The target is a haloacid dehalogenase from Fructobacillus.

Target sequence: MSGKEYLIFDLDGTLVDSMPFWENLATELLHRHGIDQLPADLHDRIQTMTLTDSAVFIQELFALPVTAESLAQEMRALMDQHYRNDIPLKVGVYAYLQNAYQSGRKIVLATASSSVLAKDCLRRLKLLPFFDFVFFCEDVGQDKTQPTIYQAAARYFGQQPNKISVYEDALYAASTAKRAGFHLIGVYDHQSKKEWTDLQNLADETIDFATVVKGENK

Starting nanobody, numbered sequentially like the target: EVQLLESGGGEVQPGGSLRLSCAASGFSVSDDYLSWYRQAPGKQREWVSEIEKSGKKYYAESVKGRFTISRDNAKNTLYLQMSSLRAEDTAVYYCAKLGVYLFMSYVTHWGQGTLVTVKP

Folding the sequences together gives this model.
Amino acid sequence: MSGKEYLIFDLDGTLVDSMPFWENLATELLHRHGIDQLPADLHDRIQTMTLTDSAVFIQELFALPVTAESLAQEMRALMDQHYRNDIPLKVGVYAYLQNAYQSGRKIVLATASSSVLAKDCLRRLKLLPFFDFVFFCEDVGQDKTQPTIYQAAARYFGQQPNKISVYEDALYAASTAKRAGFHLIGVYDHQSKKEWTDLQNLADETIDFATVVKGENK
Amino acid sequence: EVQLLESGGGEVQPGGSLRLSCAASGFSVSDDYLSWYRQAPGKQREWVSEIEKSGKKYYAESVKGRFTISRDNAKNTLYLQMSSLRAEDTAVYYCAKLGVYLFMSYVTHWGQGTLVTVKP
């Protein structure tokens, strides 16, 4: 069992396999607007845009008869539905959390996702009982470029950062946690695989939950 | 190699104005997302403003209506025009280059900062 006695988990790309849904979002949106023939490079171009910029780009490129703001809202609504109904656990996550919980470890979530949707997702996936508390970036007023959410979790635990393990799949957020003095466990995620080597070099430990379930008793 | 160099900080009276500049190299300011952050003495760094690739602009509530973010693509420079300055605006100001992946933004590079002091 890896990690300290106090654990902070990210949600997207760490516990839940949400990244493919984000990657397919524009395709799904355009299908709903009757556009089935998409430029081959559409995904590569828009995945480096914010949701609002991608909505503007899509609206203009396809001359859609709705506002870019309306498209952005529709994109958010599609993802909300996926969190409520469709996004699965990453392989191995349930067993890992169950073992951590049964070992007496204290576990919280720190997520950029909206509070209602994250809780609904965790409840549907039967993960919610494992968490003492769920911290949201929207509540602490800072994104994960700042350590605020991890420090809020540390205050909740009453522990110094070096007694706490942070599980993150995103290099930028992982960097924030590491600089703030937390023990960092880098989580493999296929959609972030281009950053994996950098994350391995940064982290104190790494994990791929799928391989841990298959044979991690070492 | 990406570099960001802030300038234009200094001392100013309350109610005064100042324009910060961030000279970028190693990338084009028109191709990326850019932001200003600030850090007051003894406080955490906080977000101030962002300009998206499209030119859409966002501001923290504490500076809205007083600060204007802009860029000059020909000079490859980001600006923060600050007006109606207050003592609480005293901070080191940082420009930042953002990366975006799957619709989420994050800072990839920080400038070294420029100090703004608003006299009490």

All structures here, and all verdicts on whether a mutation helps binding, hurts it or leaves it alone, are computed rather than measured.

## Design 1: Y106H

Y106H, in CDR3, is computed to be favorable and gives a new incumbent. Histidine lies against target Y172 as tyrosine did, and the backbone of binder R45 gains a hydrogen bond to target Q142. The smaller ring apparently suffices, though the local contacts don't explain its advantage.

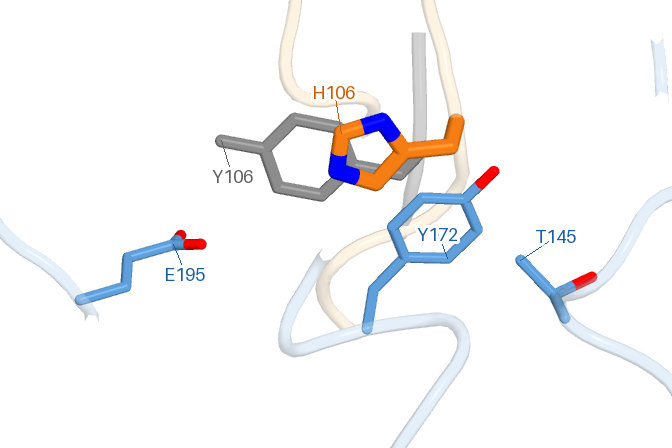
Y106H, with the old side chain gray, the new one orange, and target T145, Y172 and E195 blue. These views use one predicted model apiece and draw its polar contacts as dashes; a bond that most other predictions lack is treated as absent in the text.

## Design 2: E52G, L102V, F103M, V107F

Combining E52G in CDR2 with L102V, F103M and V107F in CDR3 is computed to be strongly unfavorable. In the incumbent, E52 hydrogen-bonds to target T50 and T52, L102 and F103 cover a largely hydrophobic patch around target W22, and V107 touches target T145. The mutant cannot be placed reliably, so no single mutation takes the blame, and all are dropped.

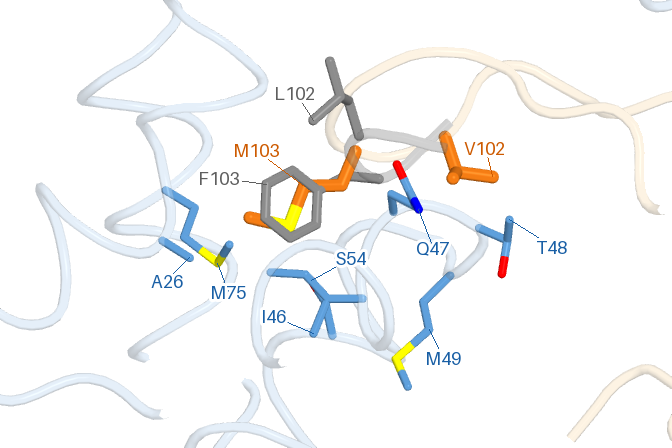
F103M and L102V, with target residues including I46, Q47, M49 and M75.

## Design 3: K53I

The CDR2 mutation K53I is computed to be favorable and is kept. Lysine's hydrogen bonds to target T48 disappear, as does the bond from binder E52 to target T52, while the backbone bond to target D53 survives. These losses offer no clear reason for the gain.

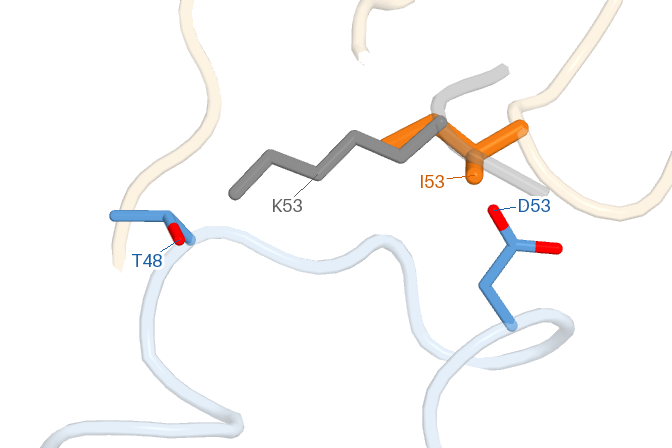
K53I beside target T48 and D53.

## Design 4: Y33N

For Y33N, in CDR1, the computed effect is strongly unfavorable, and tyrosine stays. It rests on target M49, T50 and D53, hydrogen-bonding to D53 and the T50 backbone. Asparagine makes no lasting contact, the nanobody shifts, and binder E52 loses T50. Binder Y101 finds target M19, D169 and A170, but this apparently cannot replace an anchor that needs tyrosine's reach.

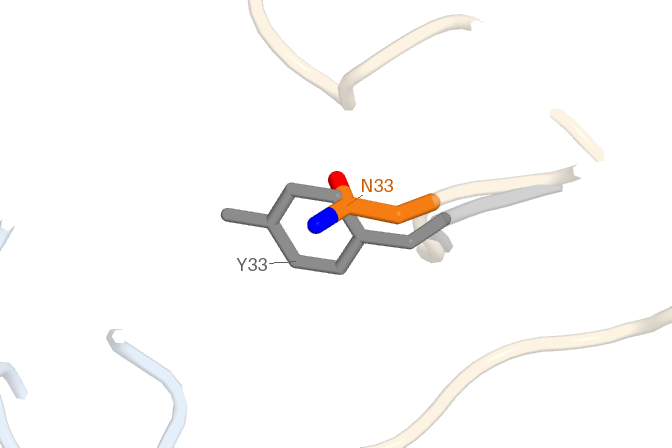
Y33N, with the old binder laid onto the new pose and no target residue close enough to draw.

## Design 5: F103G

Removing a CDR3 ring with F103G is computed to be highly unfavorable. Phenylalanine sits among target W22, L25, T50, L51 and M75, and without it no dependable binding mode emerges. This version of the loop probably relies on that packing, and the incumbent keeps it.

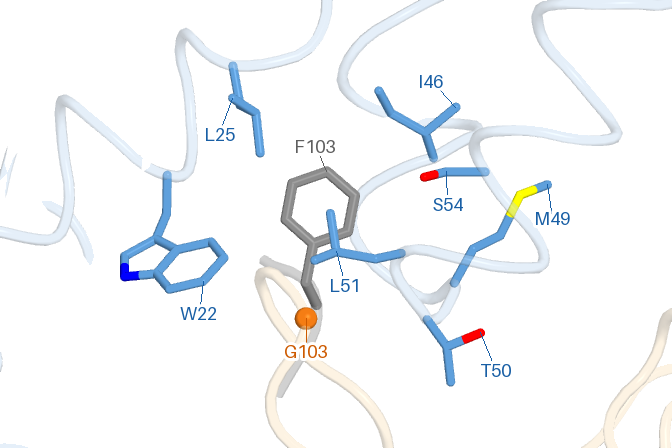
F103G, with target residues including W22, L25, T50 and L51.

## Design 6: E52R

E52R, a charge reversal in CDR2, is computed to be unfavorable and is discarded. Glutamate hydrogen-bonds to target T50 but sits near the like charge of target D53. Arginine forms a salt bridge with D53, yet binder I53 and S54 lose their hydrogen bonds to it. The bulky guanidinium may cost its neighbors more than it contributes.

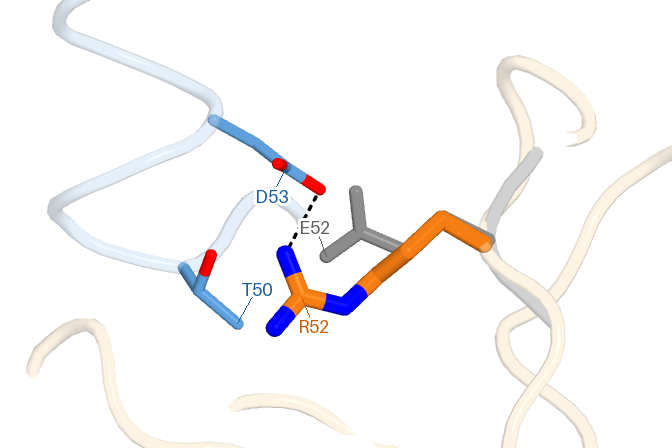
E52R near target T50 and D53, with the old binder laid onto the new pose.

## Design 7: Y33R, I53N, V100H, F103Y

Together, Y33R, I53N, V100H and F103Y, spanning all three CDRs, are computed to be strongly unfavorable. They put charged or more polar groups where the incumbent meets the target's T48–D53 stretch and W22 patch. That plausibly spoils the packing, but the model is too uncertain to say where. The incumbent stands.

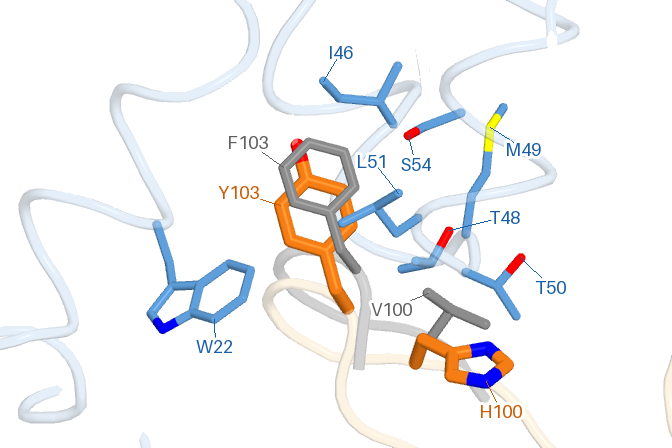
F103Y and V100H, with target residues including W22, T48, M49 and T50.

## Design 8: S54N

In CDR2, S54N is computed to be unfavorable by a wide margin and is not kept. Asparagine still hydrogen-bonds to target D53 and now leans on it, but the backbone bonds from binder positions 53 and 54 to D53 vanish, along with binder E52's packing on target T50. The amide may be pulling the loop out of register.

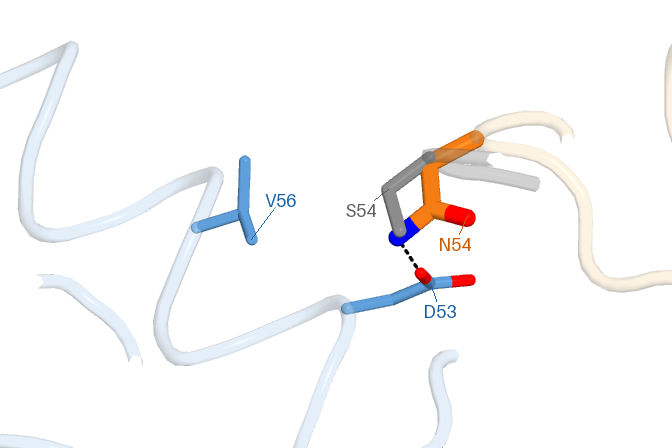
S54N beside target D53 and V56.

## Design 9: Y101L

The computed result for Y101L, in CDR3, is unfavorable, leaving the incumbent in place. Tyrosine lies against target Q47, which leucine only grazes. Binder F103 picks up target I46, apparently too little to compensate for a shorter, nonpolar side chain at 101.

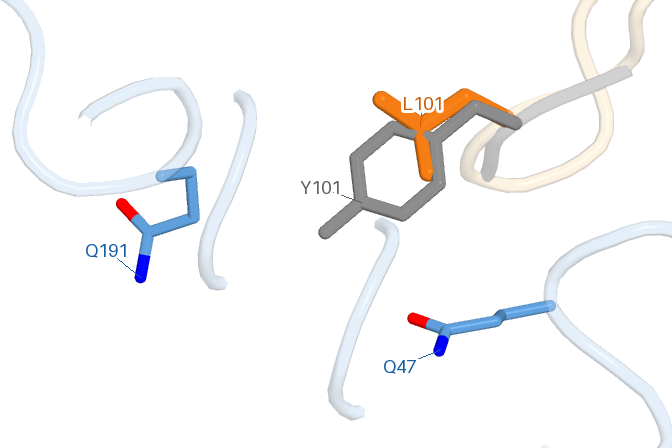
Y101L with target Q47 and Q191.

## Design 10: S54K

S54K is computed to be roughly neutral, so serine remains in CDR2. Lysine gives up the side-chain hydrogen bond to target D53, keeps the backbone one, and lies along target D53 and V56. Set beside asparagine, this suggests that backbone geometry matters more here than side-chain size.

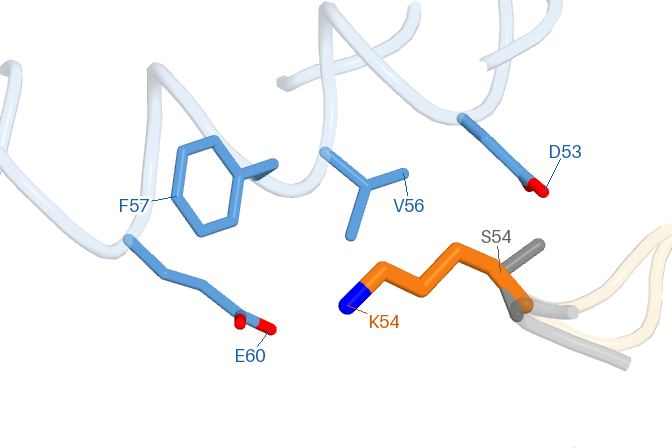
S54K with target D53, V56, F57 and E60.

## Design 11: E52K, K57T, Y101R, L102M

E52K and K57T in CDR2, with Y101R and L102M in CDR3, are computed to be favorable, and all pass into the incumbent. K52 replaces repulsion from target D53 with a salt bridge, although binder I53 and S54 lose their backbone bonds to it. Position 57 has no stable contact before or after.

R101 leaves target Q47 for a salt bridge with D169, a hydrogen bond to the D12 backbone, and packing against M19 and A170. M102 keeps target M19 and trades E23 and Q47 for D12 and W22. Binder F103 gains target I46 and a backbone-to-backbone bond with target L51, while binder R45 loses its bond to Q142. Better charge matching is a plausible explanation, but this design cannot apportion the credit.

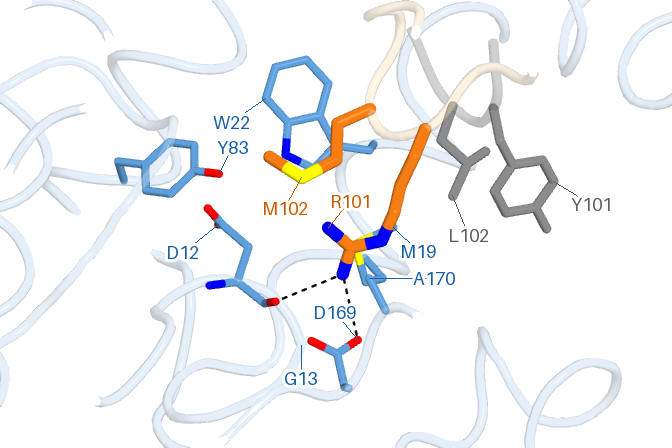
L102M and Y101R, with target residues including D12, M19, W22, D169 and A170.

## Design 12: D31R

D31R, in CDR1, is computed to make little difference and is not adopted. Neither side chain engages the target consistently, so the new positive charge presumably has nothing to pair with.

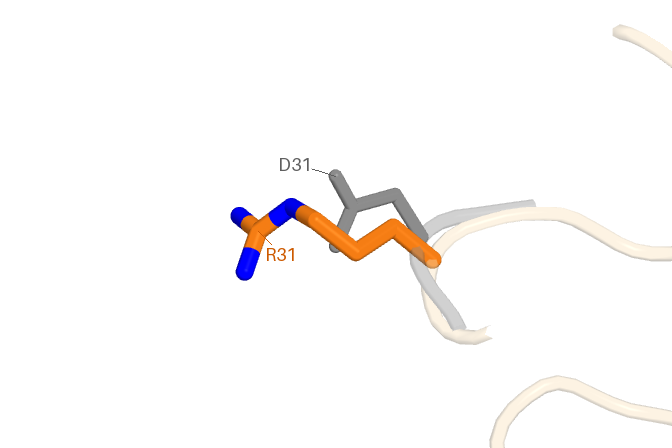
D31R, with no target residue near enough to draw.

## Design 13: G99I

Adding a side chain to CDR3 with G99I is computed to be unfavorable, and glycine stays. Unlike glycine, isoleucine reaches target Y172. So does binder T108, while H106 gains target D143. However, binder Y33 loses its hold on target T50, and K52 its packing on target D53. The new contacts seem to come at the expense of more valuable ones.

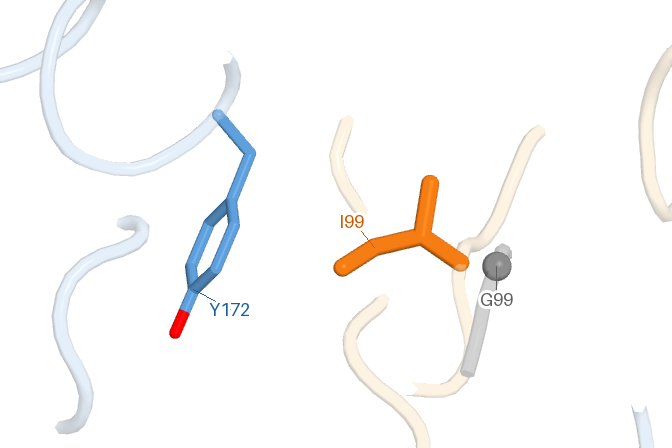
G99I beside target Y172.

## Design 14: R101K, M102L, M104F, H106Y

The CDR3 set R101K, M102L, M104F and H106Y is computed to be strongly unfavorable and is dropped. It alters the residues facing target D169, W22 and Y172, and enlarges M104, which only brushes target A112. With no trustworthy placement of the mutant, the cause remains unresolved.

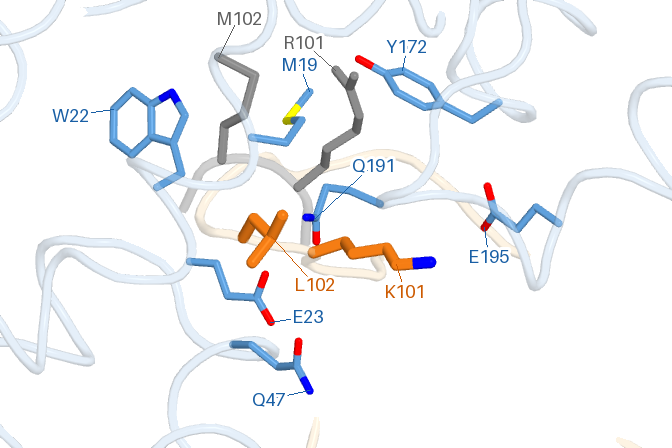
R101K and M102L, with target residues including M19, W22, E23 and Y172.

## Design 15: M102L

On its own, the reversion M102L is computed to be unfavorable, so methionine is retained. Both side chains touch target D12, M19 and W22, so the contacts alone don't explain the preference. The flexible, unbranched methionine may fit that surface more closely.

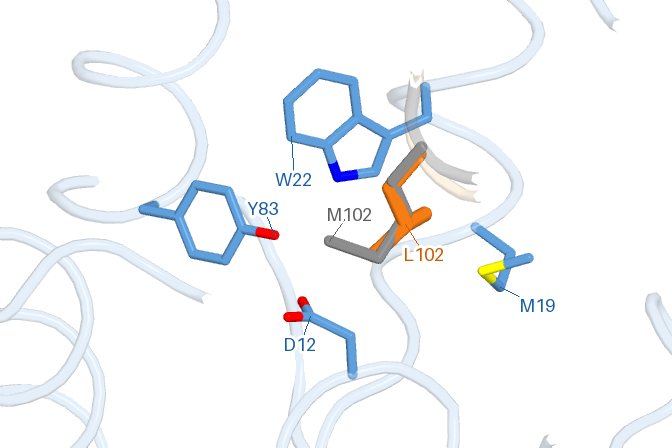
M102L with target D12, M19, W22 and Y83.

## Design 16: F103G

Made on the present incumbent, F103G is computed to be favorable and is kept. The ring's packing on target W22, L25, I46, T50, L51, S54 and M75 goes, but the backbone bond to L51 persists. Binder I53 gains packing on target T48, and V100 on target T50.

The same mutation was highly unfavorable in design 5. Perhaps the L51 bond and salt bridges acquired since then hold the nanobody in place, letting it settle closer without the ring.

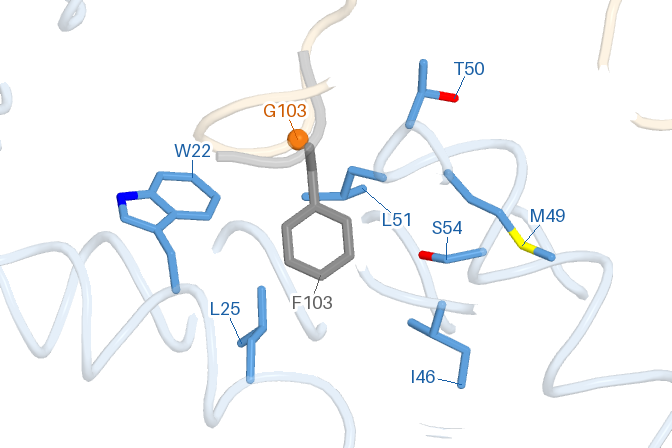
F103G, with target residues including W22, I46, T50 and L51.

## What the target wants

Design 16 is the best overall, carrying E52K, K53I, K57T, Y101R, L102M, F103G and Y106H. It is computed to be far more favorable than the start, with moderate confidence in the predicted interface.

Final sequence: EVQLLESGGGEVQPGGSLRLSCAASGFSVSDDYLSWYRQAPGKQREWVSEIKISGKTYYAESVKGRFTISRDNAKNTLYLQMSSLRAEDTAVYYCAKLGVRMGMSHVTHWGQGTLVTVKP

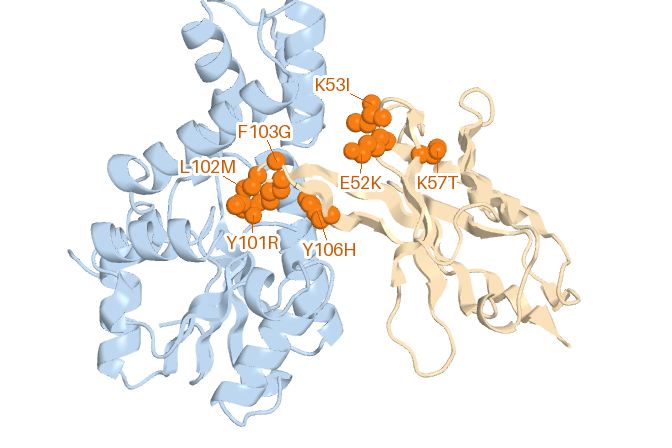
The final complex, with the target pale blue, the binder pale orange, and side chains that differ from the start as orange spheres.

The predictions favor a firm grip on the target's T48–D53 stretch: tyrosine at binder position 33 for packing and hydrogen bonds, aliphatic side chains at 53 and 100, and lysine at 52 facing D53. In CDR3 they favor arginine at 101 toward target D169, methionine at 102 against M19 and W22, and histidine at 106 on Y172, with V107 resting on T145. The two salt bridges arrived together, so neither is established separately.

The changes to avoid, in the settings tried, are asparagine at 33 or 54, arginine at 52, isoleucine at 99 and leucine at 101 or 102. Position 103 depends on its surroundings: the predictions favor phenylalanine in the earlier loop, and glycine once the neighboring residues have changed and its backbone bonds to target L51.